# Editing a minibinder against an Lrp family regulator

The target is a DNA-binding transcriptional regulator of the Lrp family, from Actinomycetes.

Target sequence, possibly one domain of the protein: MTEKVRAAPVDHQAAAGPVVLDELDRSVLALLRADARMSVRAIARELNRSPGAVGERIARLEAAQVITGYHAEVDLARLGYLHTLVVVRTNDDQHSDSCAETLSHLEEVHTVWVVTGSWDLVVECYVRDAFHLRELLQGTLRGIEGVIHTEAMIVLDSVGAAGEQADEHDRPVG

Starting minibinder, 63 residues: MNRSLTEEQRRVLRIMRAFARARGFSNAQYFYNVDRDEYFIRADGRVFFVREEDGEIYFFELR

Predicted structure:
């Protein structure tokens, strides 16, 4: 029997179940996802609502962790980094989970997806150059238990993405 | 501008971009697979691989 040393309730936002959004909430979120720099007054004007009502909704969405943060979207390739995707096959699900955990702490790694199909993980990385990429693959990935195969792809360019709000949550934040 | 791309990668990228523009793809991502030494385009749910024969580049769609 393991005794849990519990003093005070944990304030980790173990809040209520799924957050229910009404029409105003969804409209505010859509505008902020399209342009996070919109002022409360601009949003209110767009939605024909009072700034006070919009401000209260934003504050509530932040407190409920529906809005988890605000970040600049940065094109690291324009700063000279190589945008790389590494696909990884592991020998079982336990090693996939442990590999994903290990990789998620690396500075070069922006996103790790656990996927289905021929590969088990997709890893999005930004590295300084081809040498840095080789060192990451050989020096780090080779040392992770359970990794049986990798392939690295350099993203040379991207054009015409939907570009708005939908893809922002799938991209790394620098 | 991406200074980390090689001159060859930039050359092939230009050709891949021209291919994608000619076909009017709404979304295109351009890749180089380091392990296979292979260039490919992922665009609007389709995948095209680059082949070079006799100094000419052409594209294959794998389905």
């Amino acid at each position: 029997m393991t005794e849990k040393v519990r003093a005070a309730p944990v304030d980790h936002q173990a809040a209520a179940g799924p957050v229910v959004l009404d029409e105003l909430d969804r409209s505010v979120l859509a505008l902020l996802r399209a342009d996070a720099r919109m002022s409360v007054r601009a949003i209110a004007r767009e939605l024909n609502r009072s700034p006070g009502a919009v401000g209260e909704r934003i504050a509530r969405l932040e407190a409920a962790q529906v809005i988890t943060g605000y970040h600049a979207e940065v094109d690291l390739a324009r700063l000279g980094y190589l945008h790389t995707l590494v696909v990884v096959r592991t020998n079982d699900d336990q090693h996939s989970d442990s590999c994903a955990e290990t990789l998620s702490h690396l500075e070069e790694v922006h996103t790790v997806w656990v996927v289905t199909g021929s590969w088990d993980l997709v890893v999005e990385c930004y590295v300084r150059d081809a040498f840095h990429l080789r060192e990451l693959l050989q020096g780090t990935l080779r040392g992770i238990e359970g990794v049986i195969h990798t392939e690295a792809m350099i993203v040379l360019d991207s054009v015409g993405a939907a570009g708005e709000q939908a893809d922002e949550h799938d991209r790394p934040v620098g | 501008m991406n200074r980390s791309l090689t001159e060859e990668q930039r050359r092939v990228l230009r050709i891949m971009r021209a291919f994608a523009r000619a076909r009017g793809f709404s979304n295109a991502q351009y890749f180089y697979n380091v392990d296979r030494d292979e260039y490919f385009i992922r665009a609007d749910g389709r995948v095209f691989f680059v082949r070079e024969e006799d100094g000419e580049i052409y594209f294959f769609e794998l389905r």

The site centers on a target strand running from T150 to V159. The binder lays its first strand alongside it, with A28, Y30, Y32 and the adjoining loop residue V34 making backbone-to-backbone hydrogen bonds. The target's M153, I154, V155 and L156 form a hydrophobic stretch between two acidic residues, E151 and D157. The binder's N-terminal loop reaches a further patch around the target's G80, Y81 and L82.

All structures and binding changes here are computed predictions, and none has been checked by experiment. Each variant is built on the current lead, initially the starting design, and compared with it.

## 1. S4→D

The binder's S4, in the N-terminal loop, hydrogen-bonds to the target backbone at G80 and R128 and rests against L82. Aspartate here is disfavored by the calculation and is dropped.

D4 keeps the L82 contact but loses the hydrogen bonds, and the binder's N2 loses its bond to the target's Y81. Unlike serine, a charged aspartate side chain cannot donate to a backbone carbonyl, which may make it a poor neighbor for this patch.

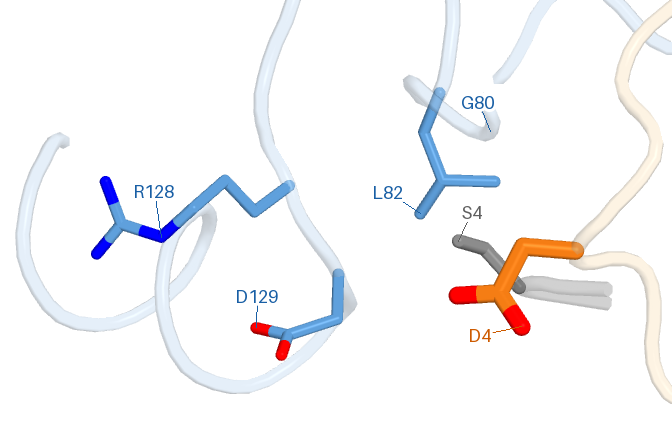
S4→D beside target residues G80, L82, R128 and D129, with the old side chain gray, the new one orange and the target's residues blue. In every panel, a dashed line is a polar contact in that particular model; only those that persist from model to model count as bonds in the text.

## 2. Y39→I

Y39, on the binder's second strand, leans on the target's L156. The isoleucine variant is far inferior by the score, so tyrosine stays.

No reliable bound arrangement is predicted, leaving no new contacts to inspect. Perhaps the shorter, branched side chain cannot fill the space the ring occupies.

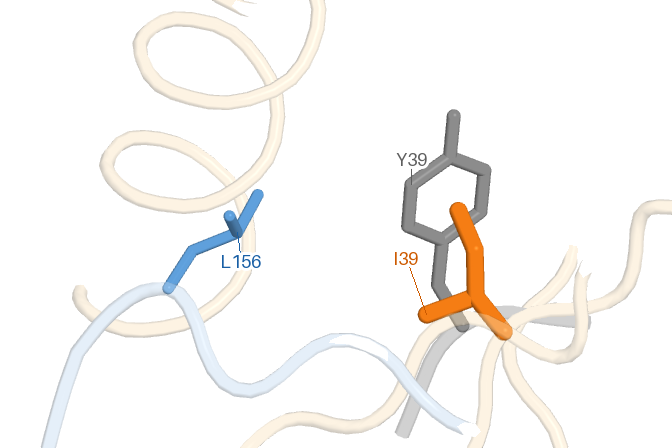
Y39→I with the target's L156.

## 3. N33→R and R36→V

On the binder's first strand, N33 hydrogen-bonds to the target's E151 and touches M153. R36, in the next loop, forms a salt bridge with E151. The calculation disfavors this pair, and neither edit is kept.

R33 takes over the salt bridge and still meets M153, but V36 makes no lasting contact and the binder's D35 stops packing against E151. Moving the positive charge apparently fails to replace what the original arrangement provides.

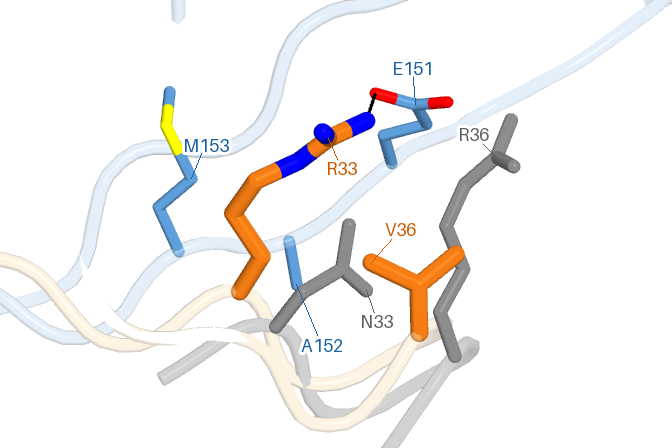
N33→R and R36→V near the target's E151, A152 and M153.

## 4. V34→I

The binder's V34 pairs its backbone with the target's A152 and sits against I154. Isoleucine comes out about level by the score, and the current lead stands.

I34 preserves both interactions and also reaches the target's L133. There seems to be room for an extra methyl group, though the added contact brings no clear predicted gain.

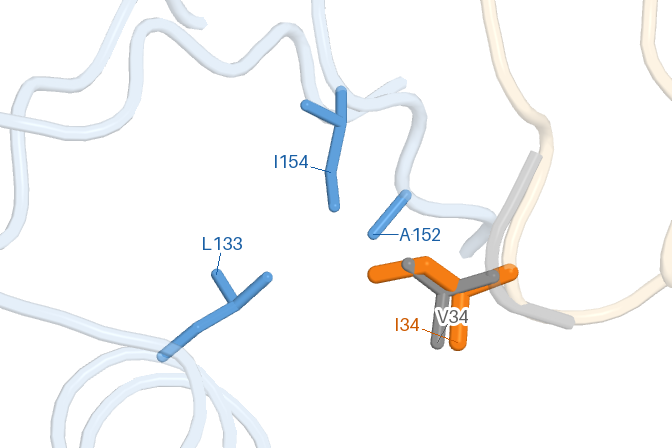
V34→I among the target's L133, A152 and I154.

## 5. R36→F

The binder's R36 lies against the target's E151 and pairs with its charge. With phenylalanine in its place, the design is inferior by the score, and arginine remains.

F36 still touches E151, and the binder's V34 gains packing against the target's A152, but the salt bridge is gone. Because this edit comes alone, it suggests that the charge matters beyond simply covering the glutamate.

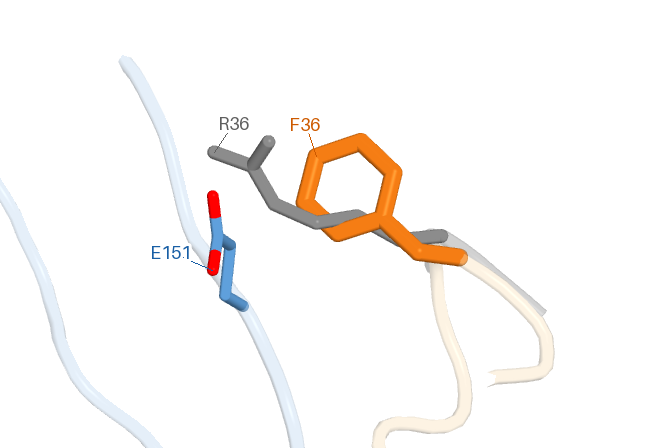
R36→F next to the target's E151.

## 6. N27→S and Y39→P

The binder's loop residue N27 rests on the target's G160, while Y39 contacts L156. Together the edits are disfavored by the calculation and set aside.

S27 only grazes the target's V159 and G160, and P39 has no stable contact. New packing elsewhere, of binder Q29 on target S158 and binder V34 on target A152, does not compensate. Proline removes the ring and generally suits strands poorly, so it is a plausible cause, but the edits are not separated.

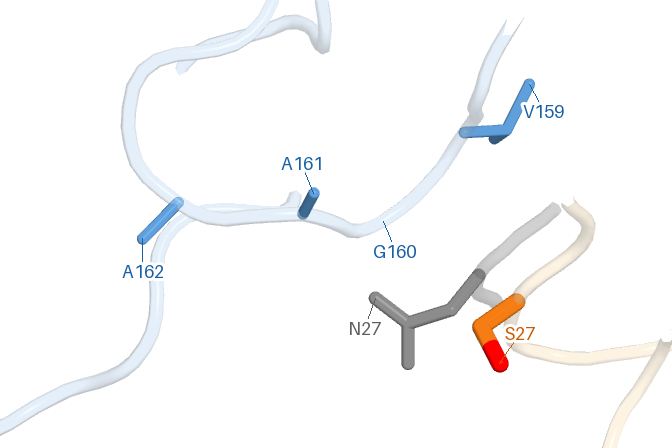
N27→S alongside target residues V159 through A162.

## 7. N2→M and V34→L

Near the binder's N-terminus, N2 hydrogen-bonds to the backbone of the target's Y81. V34 bonds with the target's A152 and packs against I154. This variant is inferior to the current lead by the score and goes no further.

M2 loses the hydrogen bond and merely brushes the target's L156. L34 keeps its backbone pairing but loses I154. Valine and isoleucine both make that contact, hinting that branching close to the backbone fits better, although the loss at position 2 could also explain the result.

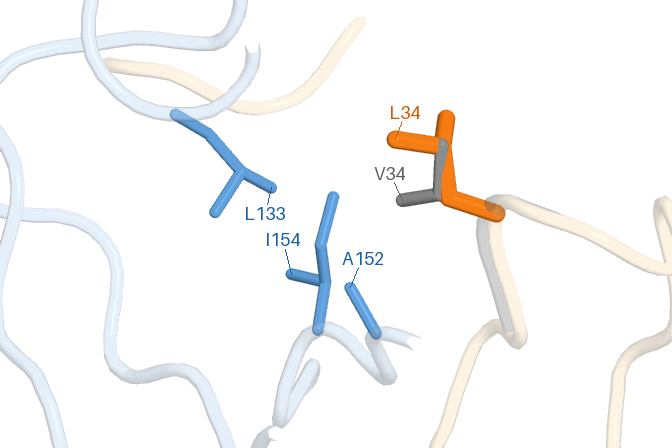
V34→L with the target's L133, A152 and I154.

## 8. Q9→E and N33→E

Q9, in the binder's first helix, lightly touches the target's I154 and L156, while N33 bonds to E151 and contacts M153. The calculation strongly disfavors the two glutamates, and both are discarded.

The binder can no longer be placed with confidence. Repulsion between its E33 and the target's E151 is a reasonable guess, as is the cost of putting E9 near hydrophobic side chains.

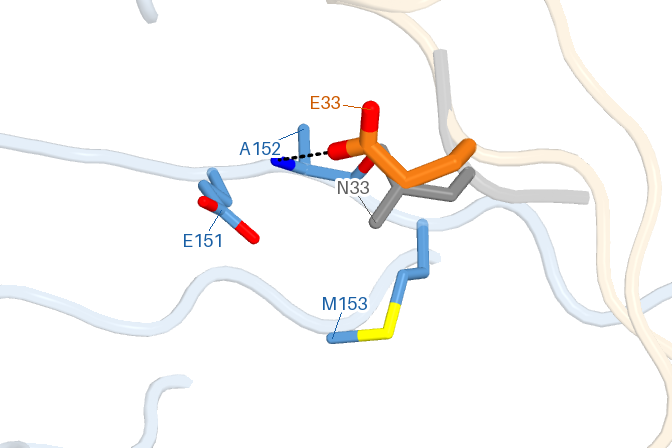
N33→E near the target's E151, A152 and M153.

## 9. F40→L

F40, on the binder's second strand, presses against the target's M153. Leucine proves greatly inferior by the score and is not retained.

L40 scarcely reaches M153, and the binder's S4 also loses its bond to the target's R128 backbone. Methionine often packs well against aromatic rings, and a smaller aliphatic group probably cannot supply the same surface.

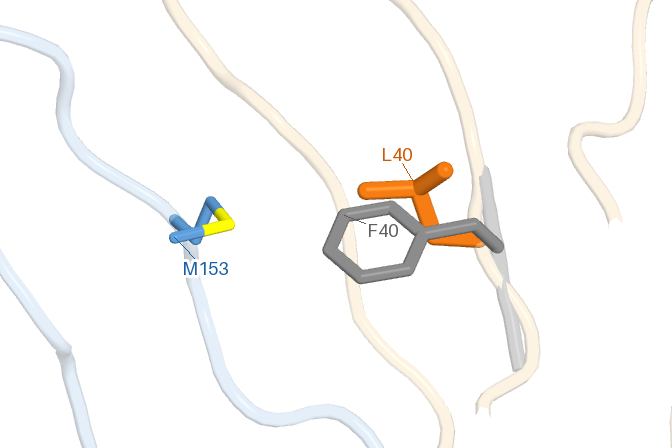
F40→L beside the target's M153.

## 10. Y32→F

In the binder's first strand, Y32 pairs its backbone with the target's I154 and packs against I154 and L156. Removing its hydroxyl leaves the calculation essentially indifferent, so the current lead keeps tyrosine.

F32 holds the backbone pairing and the L156 contact while giving up packing on I154. The hydroxyl appears dispensable.

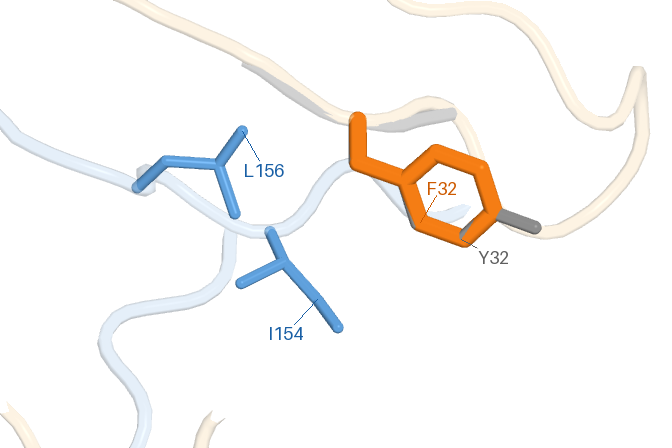
Y32→F with the target's I154 and L156.

## 11. Q29→T

Q29, also in the binder's first strand, makes only glancing contact with the target's D157 and S158. Threonine is favored by the calculation, and this variant becomes the current lead.

T29 packs against S158. Threonine also has a strong preference for strands, so it may help hold this segment in the shape needed for pairing.

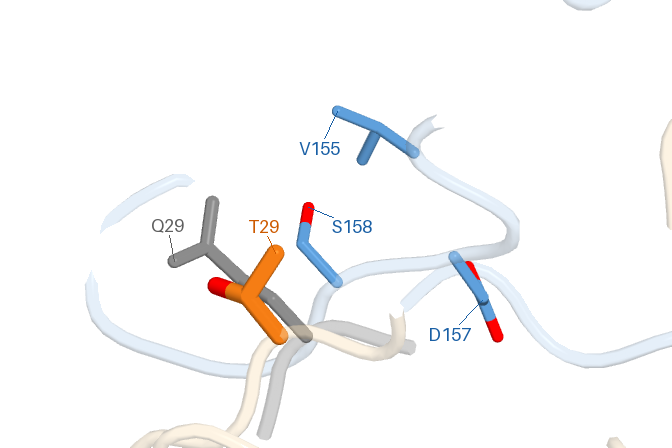
Q29→T near the target's V155, D157 and S158.

## 12. N27→H

In the current lead, the binder's N27 just skims the target's V159, G160 and A161. Histidine is neither superior nor inferior by the score and is not adopted.

H27 lies against G160 and A161 and hydrogen-bonds to the A161 backbone. These added contacts do not explain the flat result.

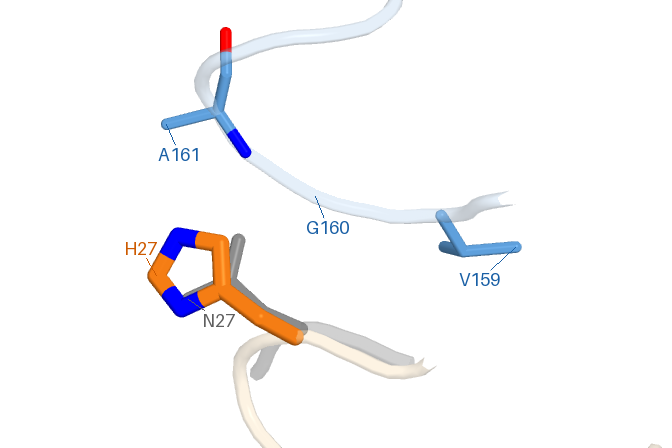
N27→H beside the target's V159, G160 and A161.

## 13. Y30→D

The binder's first-strand residue Y30 makes backbone hydrogen bonds with the target's L156 and D157 and packs against D157. Aspartate is heavily disfavored by the calculation, leaving the current lead in place.

No trustworthy model of the complex emerges. The edit removes a ring, introduces a poor strand former and puts negative charge near D157, any of which could disrupt the pairing.

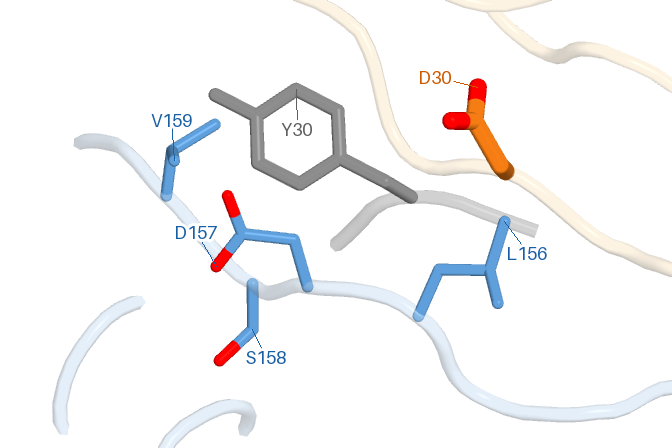
Y30→D along target residues L156 through V159.

## 14. F40→Y

This edit adds a hydroxyl to the binder ring that meets the target's M153. By the score, the variant roughly ties with the current lead, and F40 stays.

Y40 maintains the M153 contact. Taken with the leucine result, this suggests that the position needs an aromatic ring and tolerates the hydroxyl.

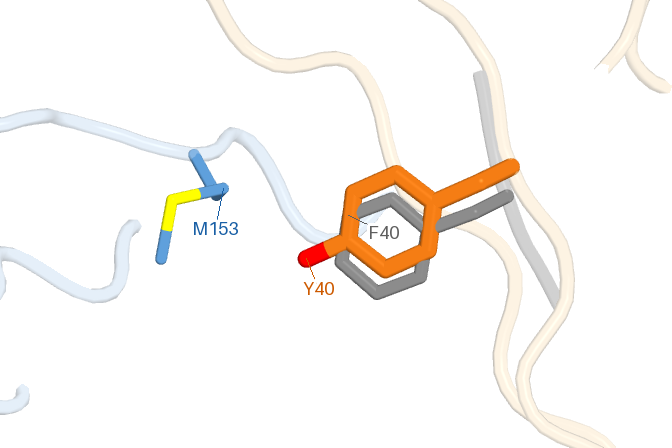
F40→Y with the target's M153.

## 15. D35→I

D35, in the loop between the binder's first two strands, touches the target's E151 and hydrogen-bonds to the backbone of A152. Isoleucine makes the design far inferior by the score and is left behind.

I35 still touches E151, but its side chain cannot hydrogen-bond. An acid near E151 might look like a liability, yet its bond to the target backbone probably anchors this end of the pairing.

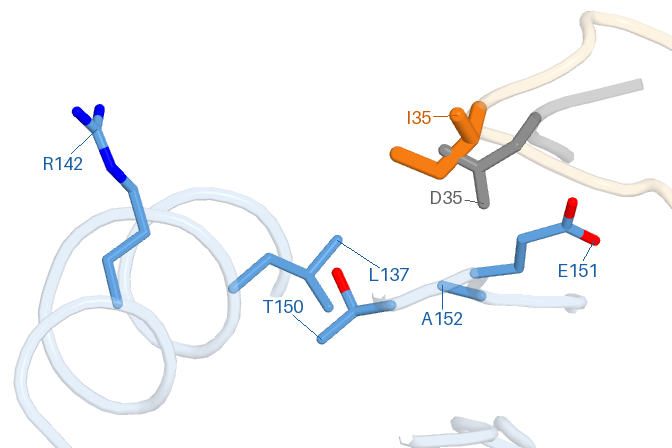
D35→I among the target's L137, R142, T150, E151 and A152.

## 16. S4→M and S26→L

The binder's S4 now bonds to the backbone of the target's G80 and contacts L82. S26, in the loop before the first strand, is only loosely in touch with the target's V159 and G160. The calculation shows no real preference, and neither edit carries forward.

M4 packs against G80 and L82 without the hydrogen bond, while L26 remains peripheral. Packing may make up for the lost bond in a way that aspartate at position 4 cannot.

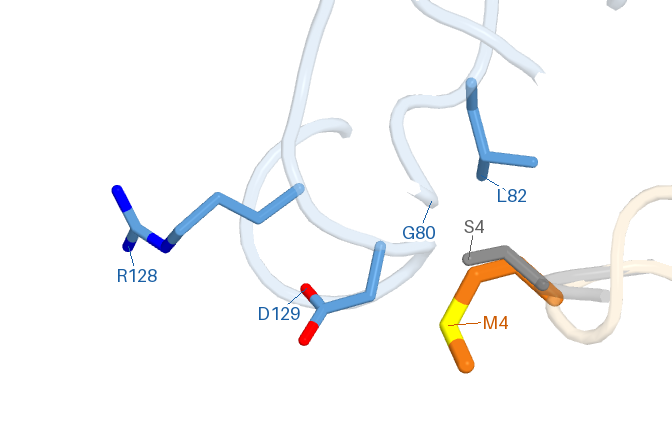
S4→M near the target's G80, L82, R128 and D129.

## 17. R3→P

R3, in the binder's N-terminal loop, has no persistent contact with the target. The proline variant is superior by the score and takes over as the current lead, with T29 retained.

P3 settles against the target's G80. Glycine leaves its backbone open to close approach, and proline's ring may exploit that while also stiffening the binder loop.

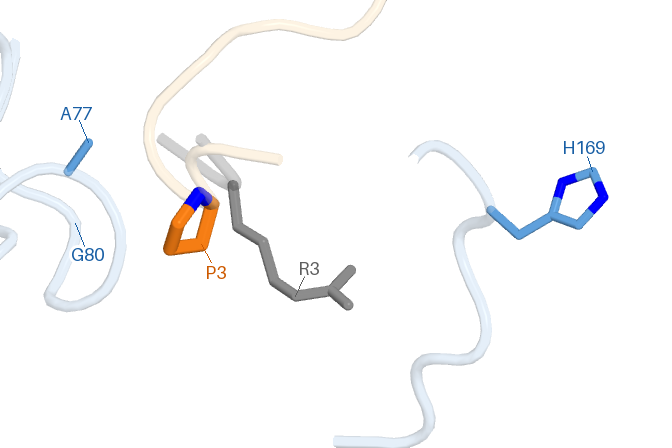
R3→P with the target's A77, G80 and H169.

## 18. L5→F and Y30→F

In the current lead, the binder's loop residue L5 only brushes the target's L82 and L156. Y30 pairs with the target backbone at L156 and D157 and rests on D157. The calculation favors this variant, and both edits join the current lead.

F5 packs against both L82 and L156. F30 keeps the tyrosine's interactions and adds the target's V159, while the binder's Q9 loses packing against L156. Fuller coverage of hydrophobic surface is the likely benefit, though neither edit can be credited alone.

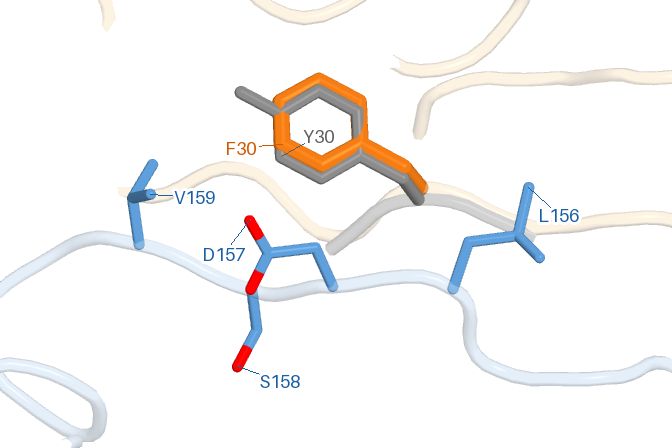
Y30→F along target residues L156 through V159.

## 19. N2→V and Y39→W

The binder's N2 now hydrogen-bonds to the target backbone at A77 and Y81 and lies against A77 and G80. Y39 still contacts the target's L156. The combination is sharply inferior by the score, and the current lead is unchanged.

W39 keeps the L156 contact, but V2 has no steady hold on the target. The binder's S4 loses its G80 bond, and both S4 and F5 come away from L82. This suggests that N2 secures the whole loop, although the bulkier tryptophan could also be disturbing it.

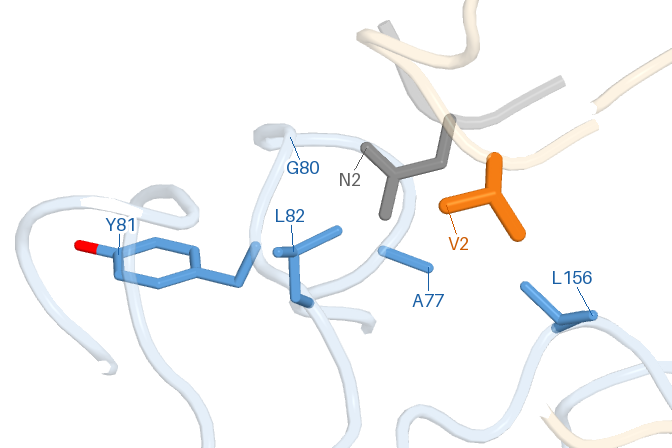
N2→V with the target's A77, G80, Y81, L82 and L156.

## The final design

The best design overall is variant 18, which carries R3→P, L5→F, Q29→T and Y30→F. It is far superior to the starting design by the score, and its interface is predicted with confidence.

Final sequence: MNPSFTEEQRRVLRIMRAFARARGFSNATFFYNVDRDEYFIRADGRVFFVREEDGEIYFFELR

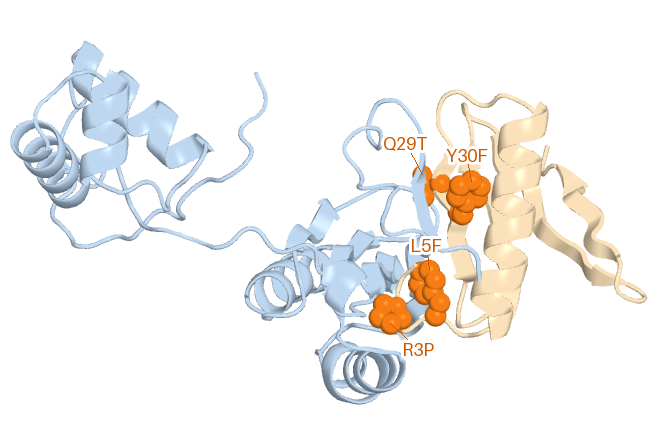
The whole final complex, with the target pale blue, the binder pale orange and the side chains that differ from the start shown as orange spheres.

## What this target wants

The predictions favor a binder that pairs its backbone with the target strand from A152 to V159, here through A28, F30, Y32 and V34. Threonine is preferred to glutamine at binder position 29, perhaps for its strand preference, since its S158 contact is not prominent in the final model. Position 32 accepts tyrosine or phenylalanine, and position 34 valine or isoleucine.

Around that pairing, the predictions favor aromatic rings on the hydrophobic surface. The binder's F5, Y32 and Y39 gather with L13 around the target's L156, while F30 reaches the target's V159 and phenylalanine or tyrosine at position 40 covers its M153. The binder's F31 contacts the target's L85 and V155, though no variant tests it.

At the edges, the favored designs keep specific polar partners. The binder's N33 and R36 engage the target's E151, D35 bonds to the target backbone at A152, and the untested R17 forms a salt bridge with the target's D157. In the N-terminal loop, N2 and S4 hydrogen-bond to the target backbone on either side of P3.

The predictions argue against replacing the rings at binder positions 39 and 40 with smaller aliphatic groups, putting aspartate at 4 or 30, or exchanging D35 or R36 for hydrophobic residues. Glutamates at 9 and 33 and hydrophobic replacements for N2 also look risky, though that evidence comes only from paired edits.